A lone cysteine lies on a strand of the target, a BON domain-containing protein from Rhizobium, in the middle of the surface that a 75-residue minibinder covers. All structures and binding outcomes here are computed, and none is measured.

Target: MFMSILPAGGIVGAQMAGLRAAVSSAIAYAAGLEDARISVTEDSGVIYLDGSAPSLRVLETAIGVARDIAGNAICNRIEPAY

Starting binder: SPRQEILIRMIINNLSLTDEEIEKVRELAEKIPVEKLKEIYERLKKIIKSGKQSFEEIQKLKEETIKELEELAAN

A model of the two together, with the target as the first chain:
Amino acid sequence: MFMSILPAGGIVGAQMAGLRAAVSSAIAYAAGLEDARISVTEDSGVIYLDGSAPSLRVLETAIGVARDIAGNAICNRIEPAY
Amino acid sequence: SPRQEILIRMIINNLSLTDEEIEKVRELAEKIPVEKLKEIYERLKKIIKSGKQSFEEIQKLKEETIKELEELAAN
Repeated sequence: MFMSILPAGGIVGAQMAGLRAAVSSAIAYAAGLEDARISVTEDSGVIYLDGSAPSLRVLETAIGVARDIAGNAICNRIEPAY
Repeated sequence: SPRQEILIRMIINNLSLTDEEIEKVRELAEKIPVEKLKEIYERLKKIIKSGKQSFEEIQKLKEETIKELEELAAN
């Protein structure tokens, strides 16, 4: 299995797109996030988490999932809906 | 106090921290009055919601916030 060519826009851009997709997928399938409405976007080397969470525990679960994948590139903008 | 703990978690959640930095923030913030933690959290929330920040700007916000916590925690 070989991945040899990255899109124009540089290596950092391709890595960030991959990280965004991984974070989005991980949040979509994580247990305990069924009641959250979280969007995942990428801009300027930052992966943004937007939306709402019904509790602090749900919010922290989403952030934890995202940080496990993208580390300090995560910017949390999720609103507590409680 | 439970209210202090909640605010500490909310501050941590609004910064781009490594595991090591999270532990540092927890240690500093447990020494800080609830009202000061609330002020810090509200400021962070406002900054983050005002627009998109570059990775560099987010790291600067983290560094400035940790420095403020260090100053407030000092006796």

The binder's first helix rests against a target helix, while its third and fourth helices and their connecting loop cover the neighbouring strands. Every swap is in the binder and is made on the running best, initially the starting design.

## Trial 1: R9Y, I12E, N14S, G51Q

Binder R9 lies against target L56 and forms a salt bridge with target E60. Binder I12 and N14 hydrogen-bond to target R67 and N76 respectively, and binder G51 grazes target R77. The predicted verdict on the four swaps is detrimental. No reliable pose emerges. Tyrosine cannot replace arginine's charge, but any of the swaps could be responsible.

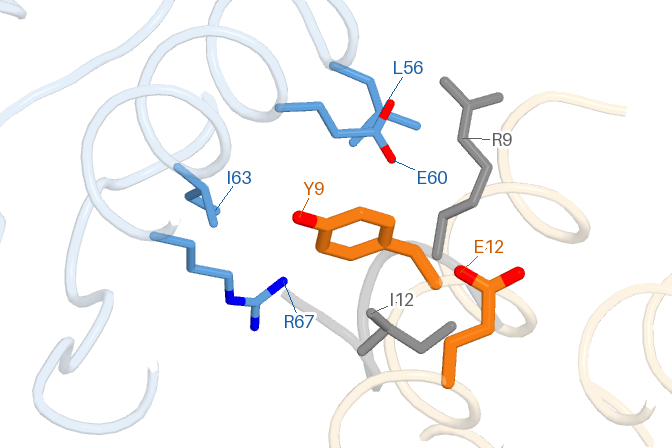
R9Y and I12E overlaid on the earlier pose near target L56, E60, I63 and R67, with old side chains gray, new ones orange and target residues blue. Here and below, any dashes link polar atoms that lie close in one sampled model; the description keeps to bonds found in a majority of the models.

## Trial 2: N14E, L17N, K49S, F55E

Binder N14 bonds to target N76, and binder L17 brushes target R67. Binder K49 pairs with target E79, and binder F55 covers target N72 and A73. This variant shows greatly reduced predicted binding. Its placement is uncertain, though removing a cation and turning an aromatic contact into an acid are both plausible costs.

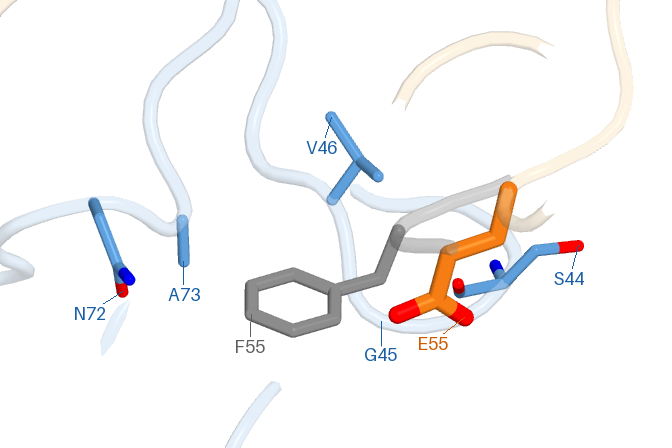
F55E overlaid on the earlier pose near target V46, N72 and A73.

## Trial 3: I12T, V34D, Q53P, F55E

The backbones of binder I12 and Q53 bond to target R67 and Y48 respectively. Binder F55 covers target N72 and A73, while binder V34 has no lasting contact. Carrying these swaps, the binder is predicted to interact more weakly, and it has no dependable pose. F55E recurs from trial 2, making it a suspect without isolating it.

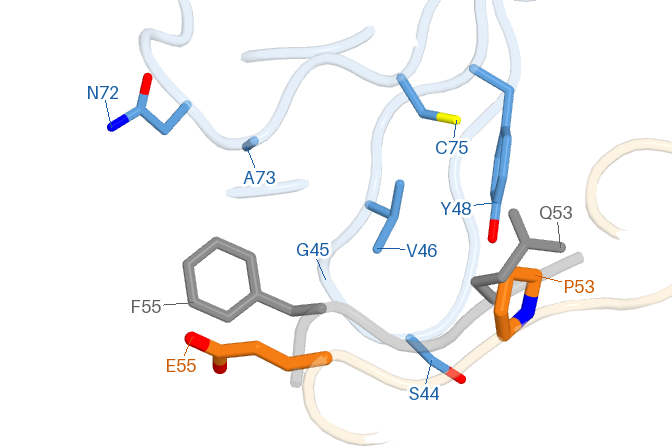
F55E and Q53P near target V46, Y48, N72, A73 and C75.

## Trial 4: S16P, I47E, K49R, S50E

Binder S16 touches target N72 and bonds to the backbone of target I74. Binder K49 pairs with target E79, while binder I47 and S50 make no steady contact. The modelled effect on engagement is negligible, so the swaps are dropped. Arginine keeps the salt bridge and adds bonds to the backbone of target R77 and I78, but binder positions 14 and 16 lose their hydrogen bonds. Gains and losses may cancel.

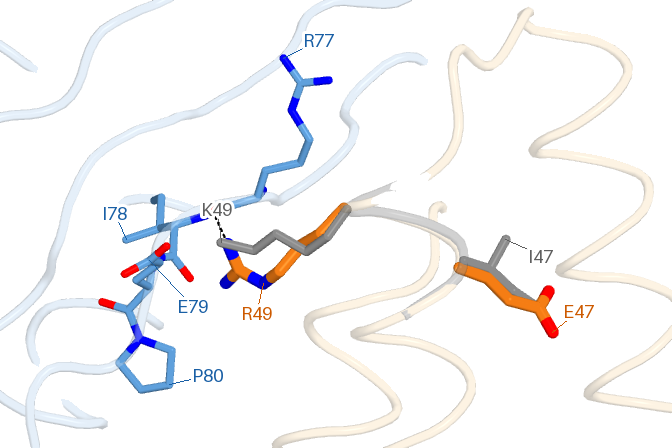
K49R and I47E near target R77, I78, E79 and P80.

## Trial 5: L17F

Binder L17, in the loop after the first helix, only skims target R67. Predicted affinity stays about the same, and leucine is retained. Binder F17 bonds to that arginine through its backbone, while binder I12 and L15 stop doing so. The bonding seems merely to move along the loop.

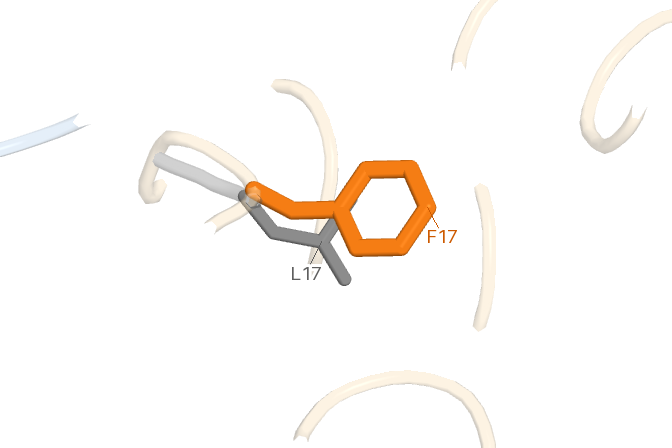
L17F, with no target residue near enough to draw.

## Trial 6: I22L, I48F, G51T, I58S

Binder I48 rests on target R77, and binder I58 on target V46 and C75. Binder I22 and G51 lightly touch target R67 and R77 respectively. Predicted binding under these swaps is severely impaired, with no trustworthy pose. Serine at 58 gives up hydrophobic surface and phenylalanine at 48 may crowd the strand, but their effects cannot be separated.

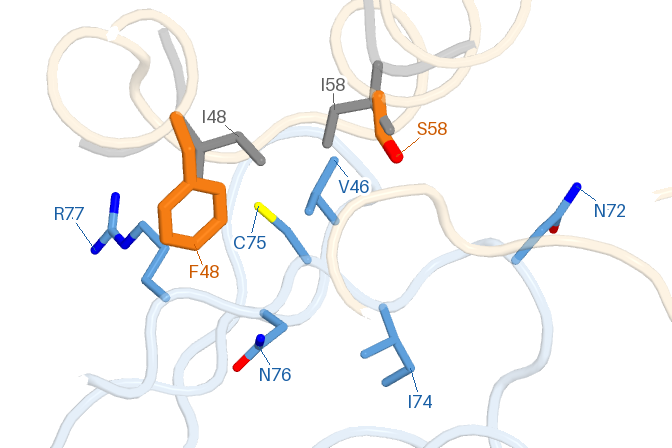
I48F and I58S overlaid on the earlier pose near target V46, C75 and R77.

## Trial 7: Q53P

Binder Q53, in the loop between the third and fourth helices, bonds through its backbone to target Y48. The computed verdict is strongly beneficial, and this becomes the running best. Proline keeps that bond and packs against target C75. The backbones of binder I48 and G51 now bond to target R77. Target R67 trades its bonds to binder I12 and L15 for a salt bridge with binder D19.

Proline restricts backbone rotation, so it probably holds the loop in a shape that fits the strands. The same swap was present in trial 3, where its companions evidently masked its value.

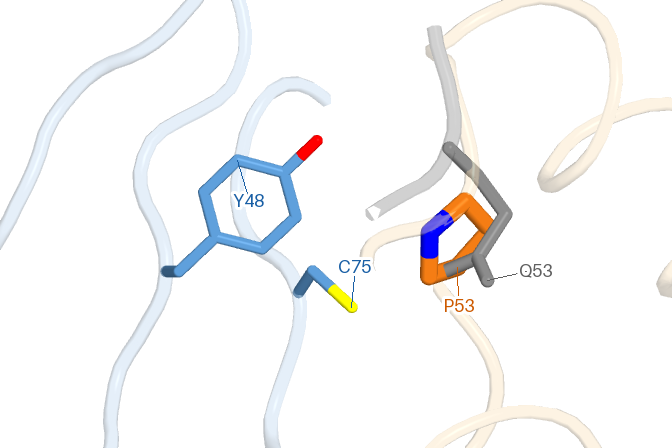
Q53P beside target Y48 and C75.

## Trial 8: K52W

Binder K52, just before the new proline, lies against target Y48. The tryptophan variant shows reduced predicted binding. Its ring touches target Y48, D50 and R77, yet binder N13 loses its bond to target E60. The added surface may not repay the loss of a flexible, positive side chain near the target's acids.

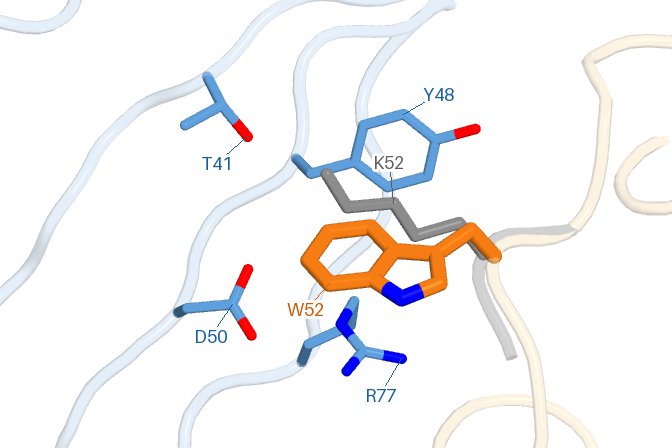
K52W among target Y48, D50 and R77.

## Trial 9: K52A

The same lysine, resting on target Y48, now becomes alanine. The modelled interaction is weaker than that of the running best. Alanine still touches the tyrosine and adds a backbone bond to it, but binder I48 loses its bond to target R77. Since larger and smaller replacements both fall short, lysine's charge and reach probably matter.

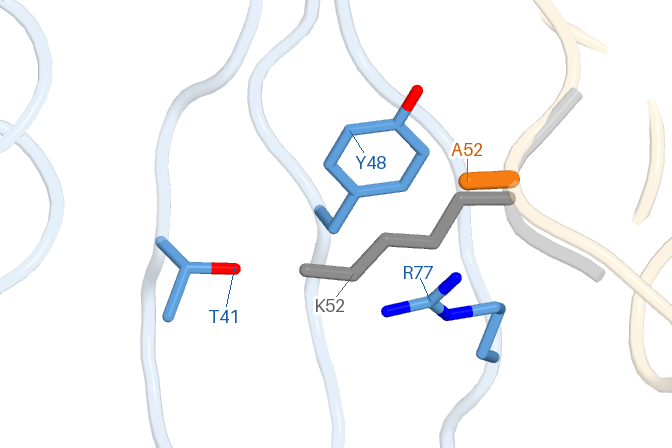
K52A near target Y48 and R77.

## Trial 10: N13Y, Y41F, I48M, G51R

Binder N13 touches target L59 and I63 and bonds to target E60 and N76. Binder I48 and G51 bond to target R77, and binder Y41 grazes target P80. The predicted effect on engagement is a large decline. Tyrosine at 13 loses target L59 and N76, and binder K49 loses its salt bridge. The ring may be too bulky for a position spanning helix and strand, although the other swaps could contribute.

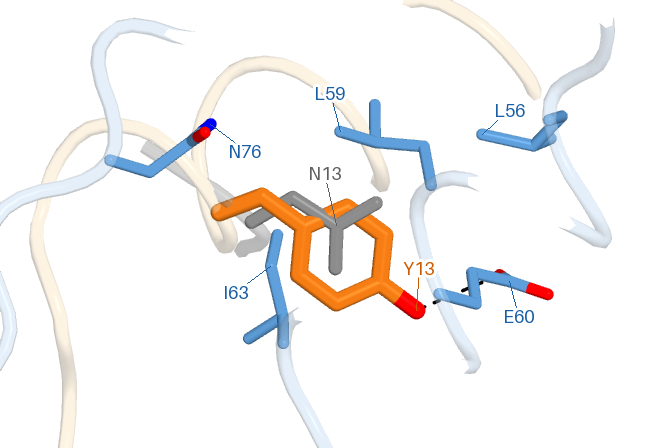
N13Y near target L59, E60, I63 and N76.

## Trial 11: M10Q

Binder M10, on the first helix, brushes target L56 and Y82. Predicted affinity is essentially unchanged, and the swap is set aside. Glutamine just reaches target Y82, suggesting a peripheral position that accepts polar and nonpolar side chains alike.

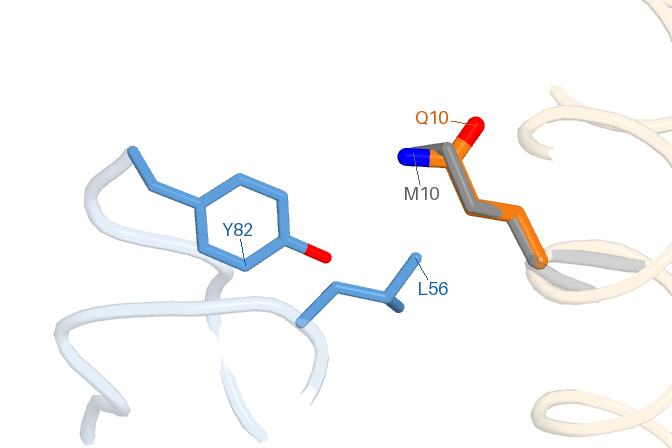
M10Q near target L56 and Y82.

## Trial 12: S16Q, Y41V, K52I, F55Y

Binder S16 bonds to the backbone of target N72, and binder Y41 skims target P80. Binder K52 and F55 rest on target Y48 and V46 respectively. Binding under these swaps is predicted to be greatly impaired. Without a credible pose the cause stays open, though losing the lysine was costly in trials 8 and 9.

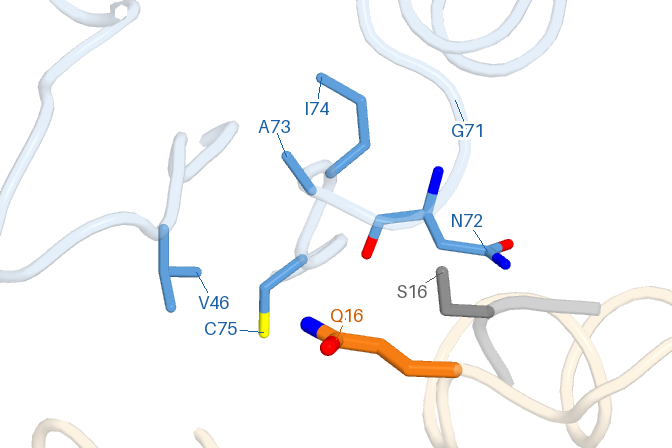
S16Q near target N72, A73 and I74.

## Trial 13: M10Q, I48V, K49T, I58L

Binder M10 grazes target L56 and Y82. Binder I48 and K49 contact target R77, the lysine also pairing with target E79, and binder I58 covers target V46 and C75. The computed verdict is beneficial, and all four swaps enter the running best.

Valine packs on target C75, threonine stays on target R77, and leucine keeps isoleucine's contacts. The salt bridges to target E79 and R67 disappear, so neither seems essential. M10Q alone was neutral, which suggests that the other three, in some combination, improve the fit over the strands.

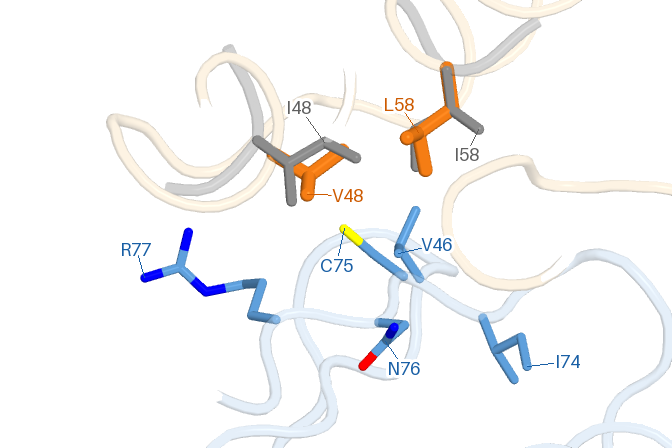
I48V and I58L near target V46, C75 and R77.

## Trial 14: V48S

Binder V48, late in the third helix, touches target C75 and bonds through its backbone to target R77. The serine variant shows improved predicted binding and becomes the running best. It gives up the cysteine contact but keeps the backbone bond, and binder K52 gains a salt bridge with target D43. A small side chain may let the adjoining loop settle more favorably.

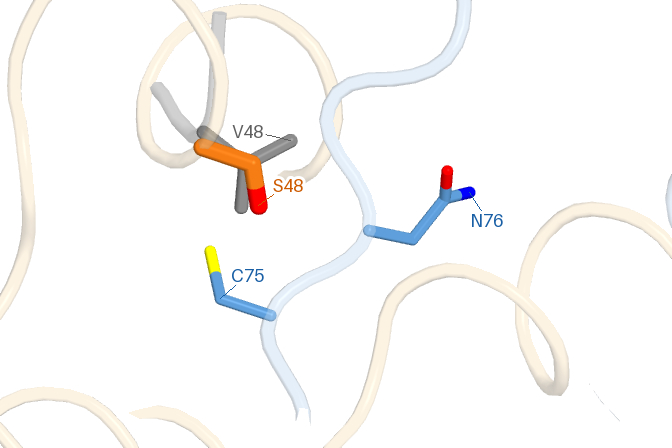
V48S near target C75 and N76.

## Trial 15: K52P

Binder K52 now both rests on target Y48 and pairs with target D43. Carrying proline there, the binder is predicted to interact far more weakly. The tyrosine contact survives, but the salt bridge is gone and binder T49 leaves target R77. Proline removes the charge and may also distort the loop, in contrast to its effect one position along.

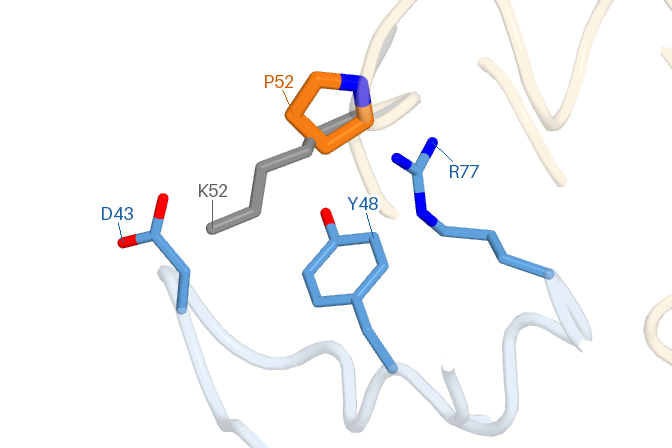
K52P near target D43, Y48 and R77.

## Trial 16: P2N

Binder P2, at the start of the first helix, has no lasting target contact. Modelled engagement is comparable to the running best, and proline stays. Asparagine makes no steady contact either, which probably explains the indifference.

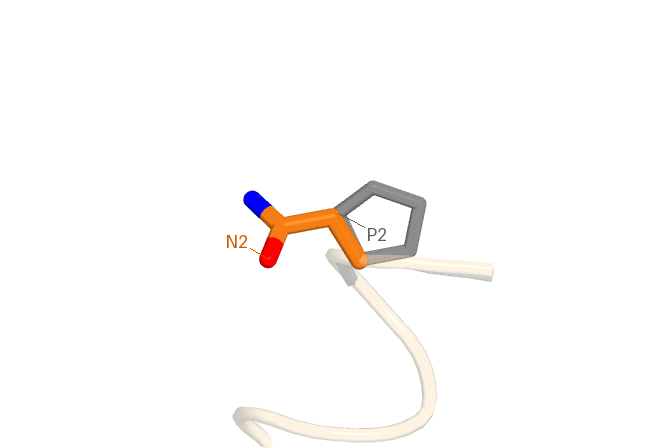
P2N, with no target residue within drawing range.

## Trial 17: T18F

Binder T18, in the loop after the first helix, only brushes target N72. Predicted affinity goes up, and the swap joins the running best. The ring lies on target G71 and N72, while binder L17 takes over from binder L15 in bonding to target R67. Glycine leaves the target's backbone exposed, likely offering a good seat for a flat aromatic ring.

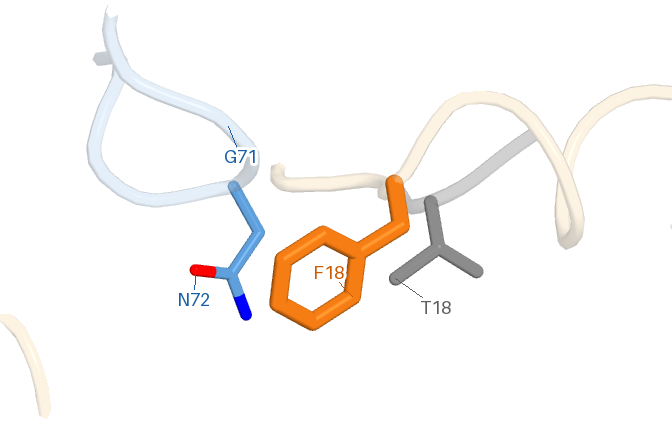
T18F against target G71 and N72.

## Trial 18: S16N

Binder S16, in the same loop, bonds to the backbone of target N72. Predicted binding with asparagine is impaired. The new side chain touches target N72 and I74 and bonds to the latter's backbone. However, binder F18 leaves target G71, and binder I12 loses its bond to target R67. The larger residue seems to gain its contacts by displacing its neighbours.

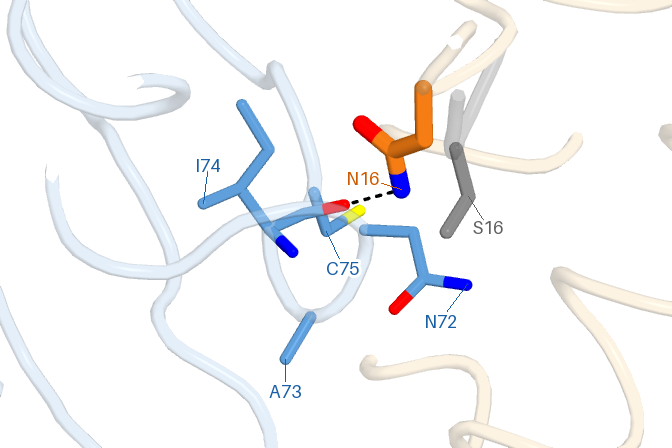
S16N near target N72, A73 and I74.

## Trial 19: I6Y, L17Y, S48V, P53V

Binder I6 rests on target L56. The backbones of binder L17, S48 and P53 bond to target R67, R77 and Y48 respectively, and the proline also touches target C75. The predicted verdict is strongly detrimental. Both tyrosines make little or no contact, and valine at 53 loses the cysteine. Replacing two residues that each helped on their own probably accounts for part of the decline.

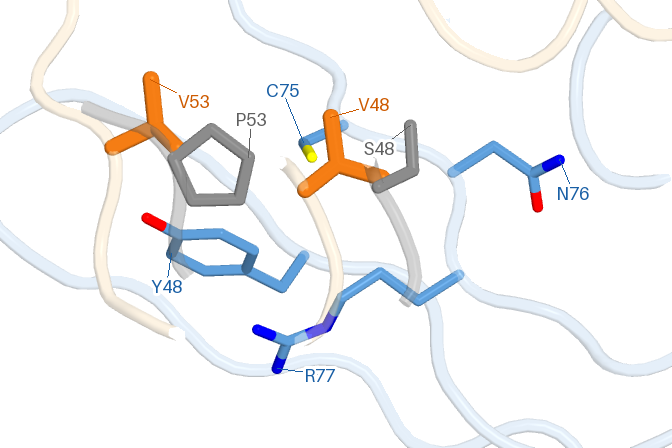
P53V and S48V near target Y48, C75 and R77.

## What the target wants

The best design is that of trial 17. It carries M10Q, T18F, I48S, K49T, Q53P and I58L, has a confidently modelled interface, and is predicted to bind far better than the start.

Final binder: SPRQEILIRQIINNLSLFDEEIEKVRELAEKIPVEKLKEIYERLKKISTSGKPSFEELQKLKEETIKELEELAAN

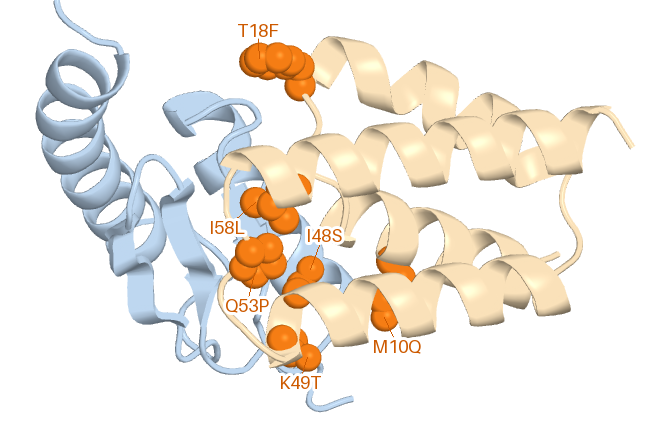
The final complex, with the target pale blue, the binder pale orange and the changed side chains as orange spheres.

Over the strands, the predictions favor a small residue at binder 48, lysine at 52 to reach target D43 and Y48, and proline at 53 against target C75. Binder F55 and L58 provide hydrophobic cover for target V46 and its neighbours. Along the target's loop, the predictions favor a compact serine at binder 16 and an aromatic ring at 18 over target G71 and N72.

On the helical side, binder R9 pairs with target E60, binder N13 and N14 bond to target N76, and the binder's backbone holds target R67. These contacts, like those of binder 55 and 58, lack a test by single swaps, so their side-chain needs are less certain. Binder positions 2 and 10 appear tolerant.

The predictions argue against replacing the lysine at binder 52 or enlarging the serine at 16 to asparagine. More tentatively, they disfavor bulk at binder 13 and 48, and charged or small polar residues at 55 and 58.